# Nanobody mutations against an ArsR family transcriptional regulator

A helical glutamate stands out in this site, an acidic side chain just ahead of a pair of glycines and a valine-rich strand. It belongs to the target, an ArsR family transcriptional regulator from the Terrabacteria group. All structures and binding effects here are computed, not measured.

Target sequence: MHKDEAARGFAILANPNRVKICKMLYNKGDLSYDELHAIFEDEKALKDDLRTLIEGGFVVVIDKYSLRKGYVDSLMNFIKTPCGCTK

Starting nanobody: QVKLEESGGGLVQAGRSLRLSCAASEHLSSILQMGWFRQAPGKERESVAVIFRLFGSTSYADSVKGRFTISRDNAKKTLYLQMNSLKPEDTAVYYCAAFTYTDGFTLSWGQGTQVTVSS

The two are predicted to dock like this:
């Protein structure tokens, strides 16, 4: 992963609601739109944050909303790697 | 809203290759997420490969990693799936799907194209 890709990924997470959405999907598994709306009452903000997460590749949509856990792991592993070496 | 038309399916022998195409009615840069899904008889529809609007990020099912490649041509408004080293287990109807945000979130599907892999 290149540093520019990592920076863009972290910028997408630089929002409390987007972090909370990712946290819910990571810990609770796939959620429907209605399940997310039950947690996030401001529907306009929810839709805007989901749009950003989906177009940025954090969330995949089939029937439900799913976190791309492998992408999240890649961002964290970039920070953990001392020399920028990948594995 | 987005109209999708798949092509390139057919009957092929195991080990051979196919390329699927999906023509879209809108510029691909306006689609949040676009991808290929498949459904084999008696099974649920599964994600095969997805490409995201930002950064060209891609995601693949484990069963197709290293064999299938998703790509797009924005000028032609076309999404591709290059399927190499085909196996009988890849036999399914393949659907192109596009996830958009206009009046709300909309998931649009093509009509599907049959891929049959014979041993």
């Amino acid at each position: 992963m290149h540093k520019d890709e990592a920076a863009r990924g972290f910028a997408i997470l630089a929002n409390p609601n987007r972090v909370k959405i990712c946290k819910m999907l990571y810990n609770k598994g796939d959620l429907s739109y209605d399940e997310l709306h039950a947690i996030f009452e401001d529907e306009k903000a929810l839709k805007d944050d989901l749009r950003t997460l989906i177009e940025g590749g954090f969330v995949v949509v089939i029937d439900k909303y799913s976190l791309r856990k492998g992408y999240v792991d890649s961002l964290m592993n970039f920070i953990k790697t001392p020399c920028g070496c990948t594995k | 809203q987005v109209k999708l038309e798949e092509s390139g399916g057919g009957l092929v022998q195991a080990g051979r290759s196919l390329r699927l195409s999906c023509a879209a009615s809108e510029h691909l840069s306006s689609i949040l997420q676009m991808g290929w899904f498949r459904q084999a008889p008696g099974k649920e529809r599964e994600s095969v490969a997805v490409i995201f609007r930002l950064f060209g990020s891609t995601s693949y099912a484990d069963s197709v990693k290293g064999r299938f490649t998703i790509s797009r041509d924005n000028a032609k408004k076309t999404l591709y799936l290059q399927m190499n080293s085909l196996k009988p287990e890849d036999t399914a109807v393949y659907y192109c799907a596009a996830f958009t945000y206009t009046d709300g979130f909309t998931l649009s599907w093509g009509q599907g194209t049959q891929v049959t892999v014979s041993s």

Numbering is sequential along each chain, rather than by an antibody scheme. Every mutation is in the nanobody, and each candidate is built from and compared with the working design, the best so far.

## Leu54Ile and Phe105Glu

In silico, affinity falls sharply with Leu54Ile and Phe105Glu. CDR2's Leu54 normally lies against target Glu55 and Gly56, and CDR3's Phe105 against target Lys47, Leu50 and Arg51. The candidate has no reliable pose, and the two effects cannot be separated.

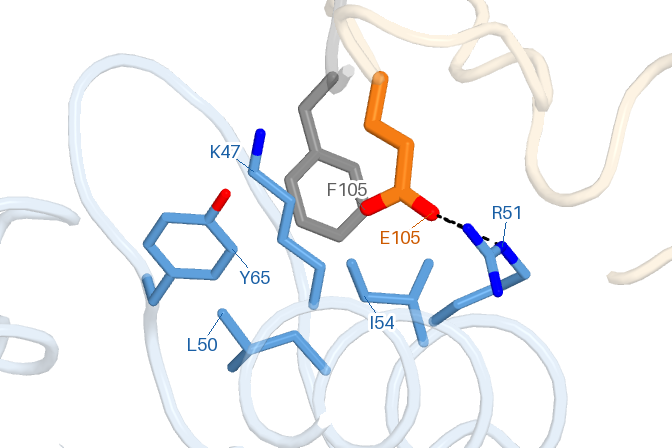
Phe105Glu, with the old side chain gray, the new one orange, and target Lys47, Leu50 and Arg51 blue. In every panel, a dashed line is a polar contact in that particular model; the text follows the consensus of the predictions, so the two can differ.

## Phe55Trp and Tyr101Thr

The model suggests that Phe55Trp with Tyr101Thr raises affinity, and both carry forward. CDR2's Trp55 keeps target Arg8 and Ile12, perhaps covering them better with its larger ring. In CDR3, Thr101 retains target Arg51 but loses Lys47. Binder Gln33 and Leu107 also gain target Ile54 and Ile62, respectively. Either mutation could be responsible.

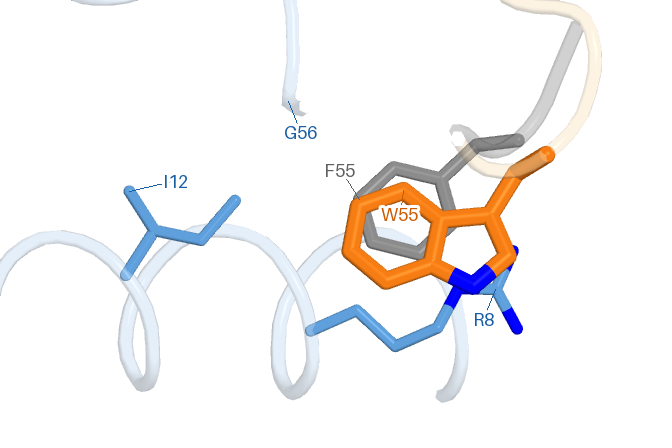
Phe55Trp beside target Arg8 and Ile12.

## Thr58Asn and Phe99Asp

Here Thr58Asn with Phe99Asp greatly lowers predicted binding, leaving no dependable pose. CDR2's Thr58 only grazes target Arg68, whereas CDR3's Phe99 rests on target Ile54 and Val61. Putting a charge against those hydrophobic side chains is the likelier problem.

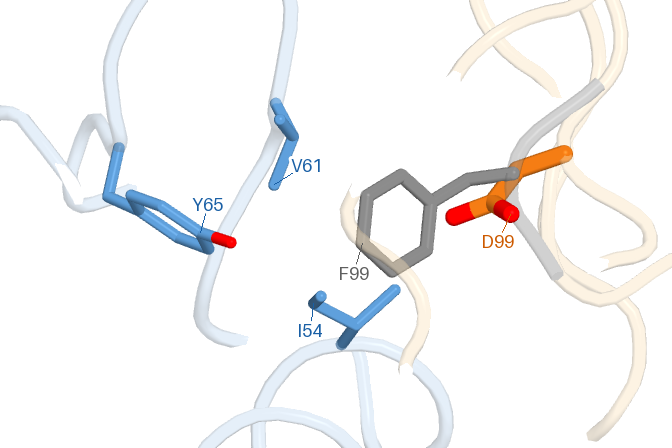
Phe99Asp near target Ile54, Val61 and Tyr65.

## Phe52Leu

In silico, Phe52Leu binds far more weakly. The CDR2 ring sits against target Gly57, Val60 and Arg68, while the leucine version cannot be placed reliably. A flat aromatic face probably suits the exposed glycine backbone and neighboring arginine better.

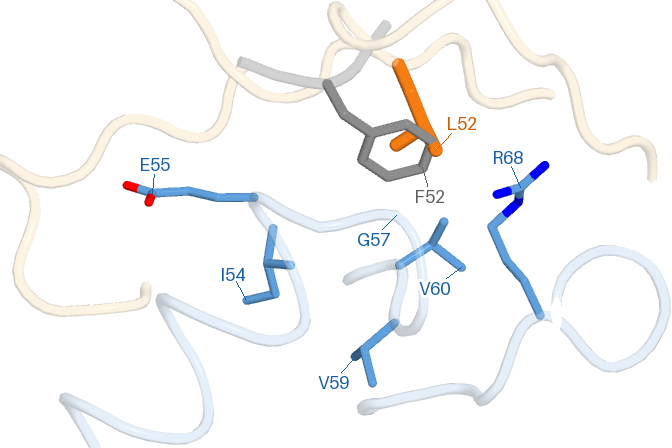
Phe52Leu with target Gly57, Val60 and Arg68.

## Leu107Pro

The model suggests that Leu107Pro improves affinity, so it joins the working design. This CDR3 position shifts from target Ile62 to Val61. Binder Gln33 gains a hydrogen bond to the target's Val59 backbone, Ser59 gains one to target Arg68, and framework Phe37 meets target Val60. Proline may stiffen the loop and settle the nanobody against the strand.

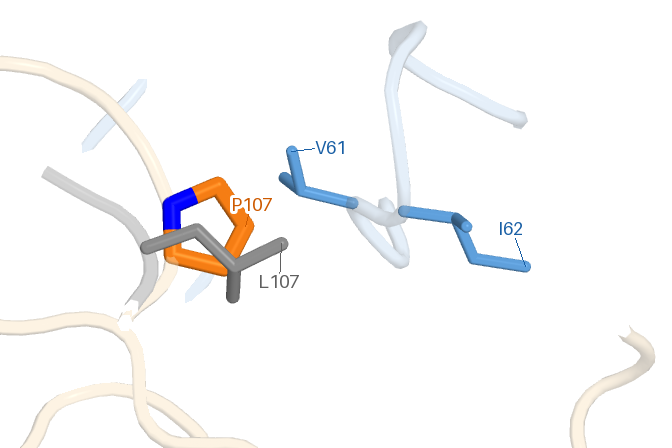
Leu107Pro next to target Val61 and Ile62.

## Phe105Val

Here Phe105Val sharply reduces predicted binding. Phe105 now spans target Tyr33, Lys47, Leu50, Arg51 and Tyr65. Valine keeps Tyr33 and Lys47 and makes a backbone hydrogen bond with Tyr65, but loses Leu50 and Arg51, apparently too short to fill the space. Binder Trp55 also trades target Ile12 for Asp4 and Glu5.

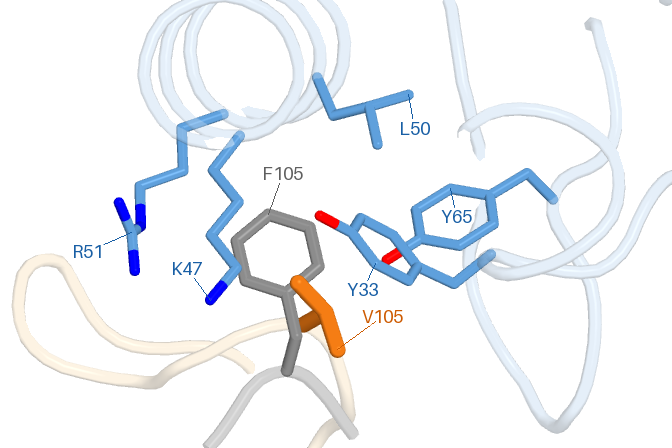
Phe105Val among target Tyr33, Lys47, Leu50, Arg51 and Tyr65.

## Phe52Leu and Ser59Gly

In silico, affinity drops steeply with Phe52Leu and Ser59Gly, and the pose is uncertain. Both CDR2 residues normally touch target Arg68, and glycine removes the serine's hydrogen-bonding hydroxyl. Phe52Leu alone already does comparable damage, so the serine's value remains unknown.

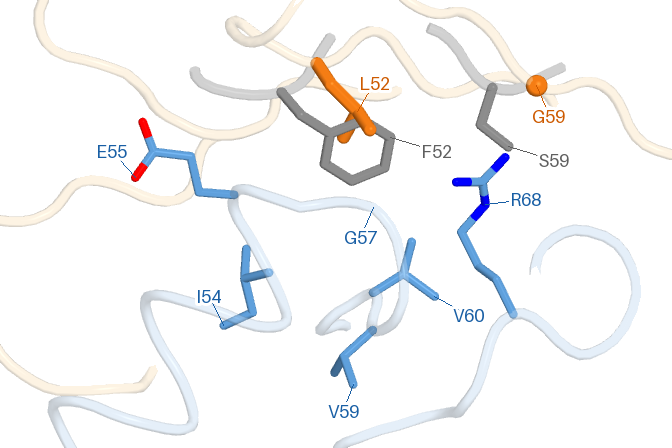
Phe52Leu and Ser59Gly near target Gly57, Val60 and Arg68.

## Arg53His

The model suggests that Arg53His leaves affinity much lower, with no trustworthy pose. CDR2's Arg53 lies along target Glu55, forming a salt bridge and a backbone-to-backbone hydrogen bond. Histidine, shorter and mostly neutral, probably cannot replace that charge pairing.

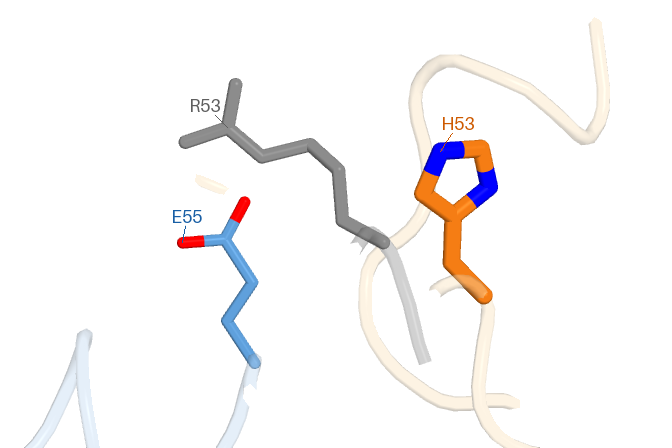
Arg53His beside target Glu55.

## Ile31Arg, Met34Val and Thr101Leu

Here Ile31Arg, Met34Val and Thr101Leu together raise predicted binding, and all are kept. Thr101 only brushes target Arg51, whereas leucine reaches Lys47 and Leu50, a plausible hydrophobic gain. Binder Phe99 picks up target Tyr65, although Phe105 gives up Leu50. Neither CDR1 position touches the target steadily before or after, but indirect effects remain possible.

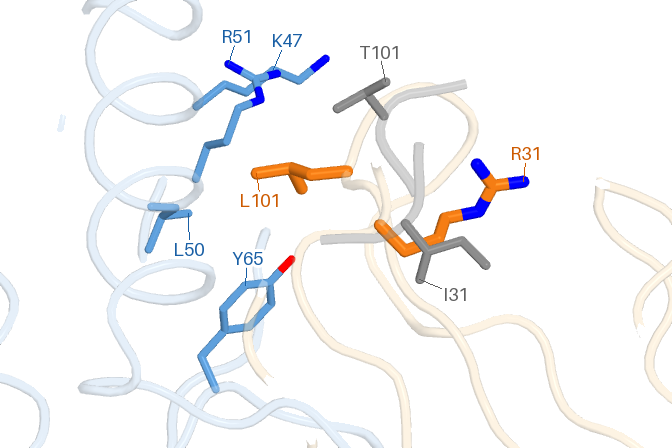
Thr101Leu and Ile31Arg, with the old binder laid onto the new pose and target Lys47, Leu50 and Arg51 drawn.

## Arg53Ile, Leu101Tyr and Pro107Leu

In silico, Arg53Ile, Leu101Tyr and Pro107Leu together cut affinity sharply. Ile53 loses hold of target Glu55, and binder Leu54 loses its backbone bond to it. Tyr101 exchanges target Lys47 and Leu50 for a hydrogen bond with Arg51, while Leu107 returns to target Ile62. The lost salt bridge is a likely contributor.

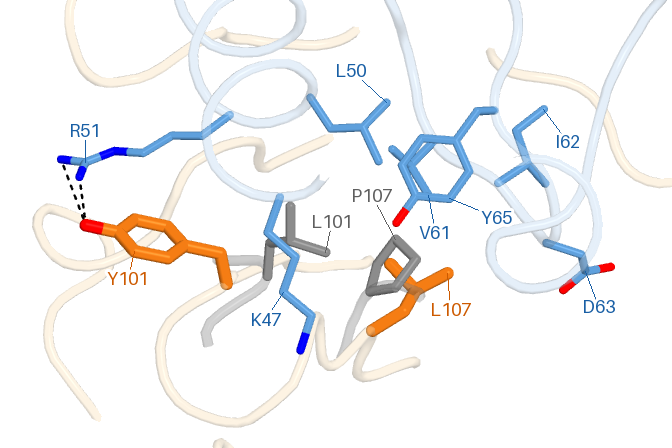
Leu101Tyr and Pro107Leu with target Lys47, Leu50, Arg51, Val61 and Ile62.

## Trp55Phe, Phe105Pro and Pro107Leu

The model suggests that Trp55Phe, Phe105Pro and Pro107Leu leave affinity far lower. Phe55 still meets target Arg8 and Ile12, and Leu107 moves from target Val61 to Ile62. Pro105, which has no backbone NH to donate, keeps target Tyr33 but loses Lys47 and the backbone bond with Tyr65. Its share of the decline is not isolated.

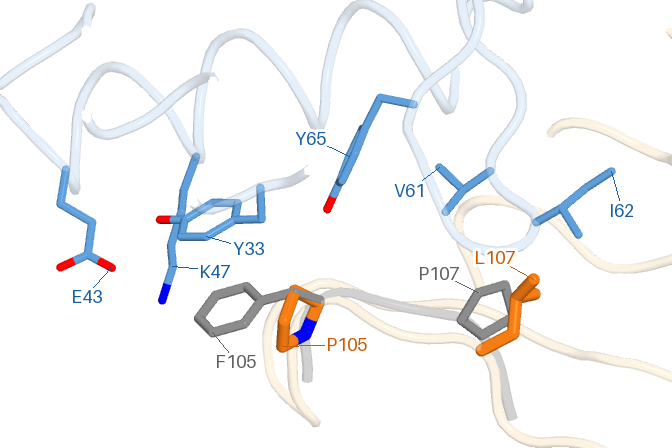
Phe105Pro and Pro107Leu with target Tyr33, Lys47, Val61, Ile62 and Tyr65.

## Leu54Met, Phe99Met and Leu101Val

Here Leu54Met, Phe99Met and Leu101Val lower predicted binding. Met54 preserves leucine's contacts and adds target Ile12. Met99 loses target Tyr65, and Val101 swaps target Lys47 and Leu50 for Arg51. Binder Phe105 also shifts from target Tyr33 and Tyr65 toward Leu50 and Arg51, so a disturbed CDR3 fit may be the cause.

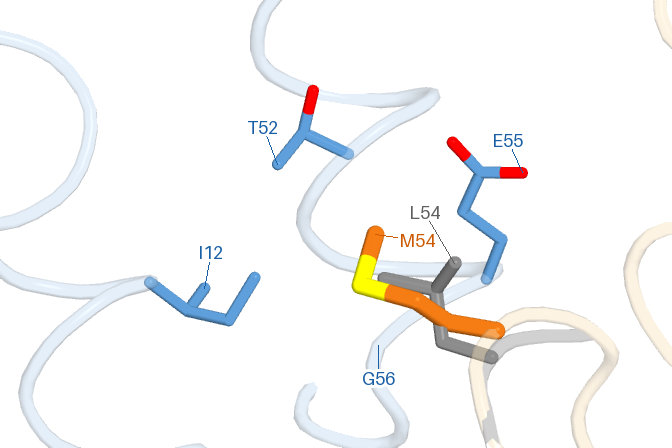
Leu54Met near target Ile12, Glu55 and Gly56.

## Leu54Ile

In silico, Leu54Ile alone causes a large decline in affinity. Isoleucine keeps the backbone bond with target Glu55 but leaves Gly56. Binder Arg53 loses its own backbone bond, and Trp55 loses target Ile12. Branching next to the backbone may distort CDR2, which could also help explain the earlier result with Phe105Glu.

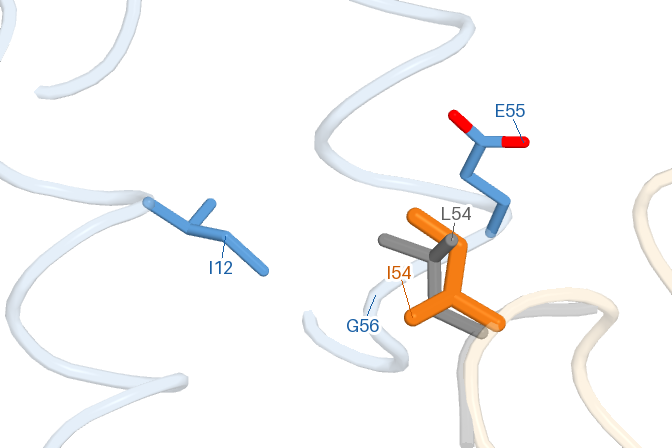
Leu54Ile near target Ile12, Glu55 and Gly56.

## Arg53Asp and Phe99Tyr

The model suggests that Arg53Asp with Phe99Tyr leaves affinity much reduced. Tyr99 retains target Ile54 and Val61 and hydrogen-bonds to Tyr65. Asp53 makes no lasting contact, and binder Leu54 loses its backbone bond with target Glu55. Replacing a salt bridge with like charges probably dominates.

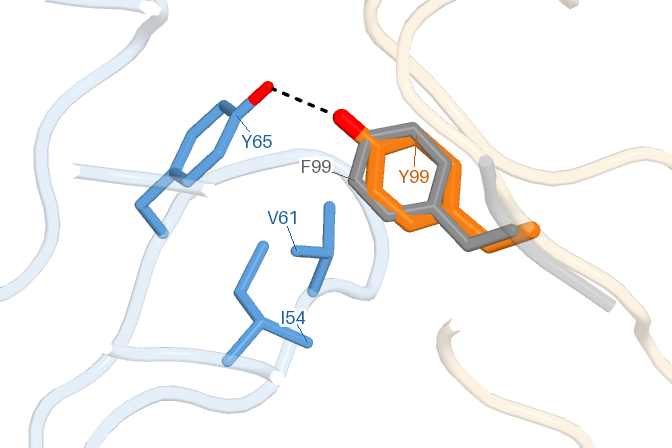
Phe99Tyr with target Ile54, Val61 and Tyr65.

## Phe99Ile and Phe105Arg

Here Phe99Ile with Phe105Arg greatly weakens predicted binding. Ile99 holds target Val61 but loses Ile54 and Tyr65. Arg105 has no stable contact where phenylalanine met target Tyr33, Lys47 and Tyr65. Losing both rings probably leaves this surface poorly covered, and the target's lysine may repel arginine.

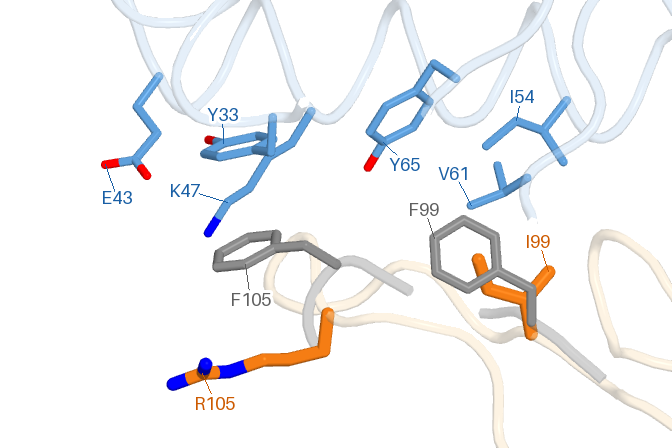
Phe99Ile and Phe105Arg with target Tyr33, Lys47, Ile54, Val61 and Tyr65.

## Arg53Trp and Thr106Ser

In silico, affinity falls steeply with Arg53Trp and Thr106Ser, and no convincing pose emerges. Tryptophan cannot form the salt bridge to target Glu55, while serine removes a methyl group from a CDR3 residue touching target Asp63. The other results at position 53 make the arginine's loss the likelier cause.

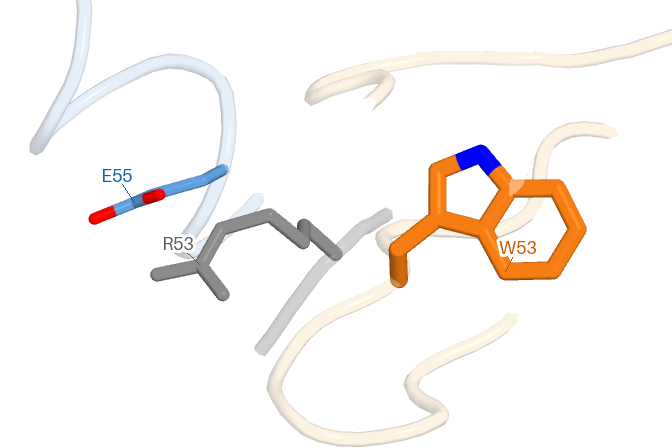
Arg53Trp beside target Glu55, with the variant laid onto the earlier design's pose.

## The final design

The best design carries Ile31Arg, Met34Val, Phe55Trp, Tyr101Leu and Leu107Pro. Its interface is confidently modelled, and its predicted binding is far better than the starting nanobody's.

Final sequence: QVKLEESGGGLVQAGRSLRLSCAASEHLSSRLQVGWFRQAPGKERESVAVIFRLWGSTSYADSVKGRFTISRDNAKKTLYLQMNSLKPEDTAVYYCAAFTLTDGFTPSWGQGTQVTVSS

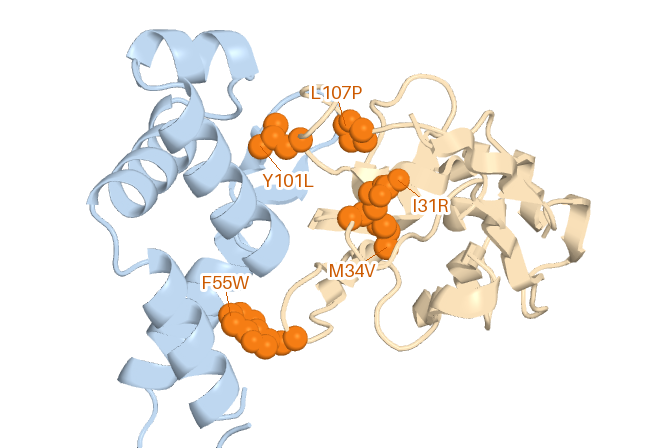
The final complex, with the target pale blue, the binder pale orange, and side chains that differ from the start as orange spheres.

## What this target wants

In CDR2, the predictions favor an aromatic Phe52 against target Gly57 and Arg68, a long, positive Arg53 paired with target Glu55, and Leu54 lying over target Gly56. Trp55 covers target Arg8 and Ile12, though its benefit is never isolated.

In CDR3, they favor Phe99 over target Ile54, Val61 and Tyr65, Phe105 against target Tyr33 and Lys47, and a rigid Pro107 beside target Val61. Hydrophobic Leu101 appears to suit target Lys47 and Leu50, but arrives with other mutations. CDR1's Leu32 and Gln33 and the framework contacts with target Ile62 round out the interface and are untested.

The predictions most clearly disfavor trading the ring at binder position 52 or 105 for a smaller aliphatic group, giving up Arg53, or placing beta-branched isoleucine at 54. Charges at 99 or 105 also fare badly, although they appear only in combinations.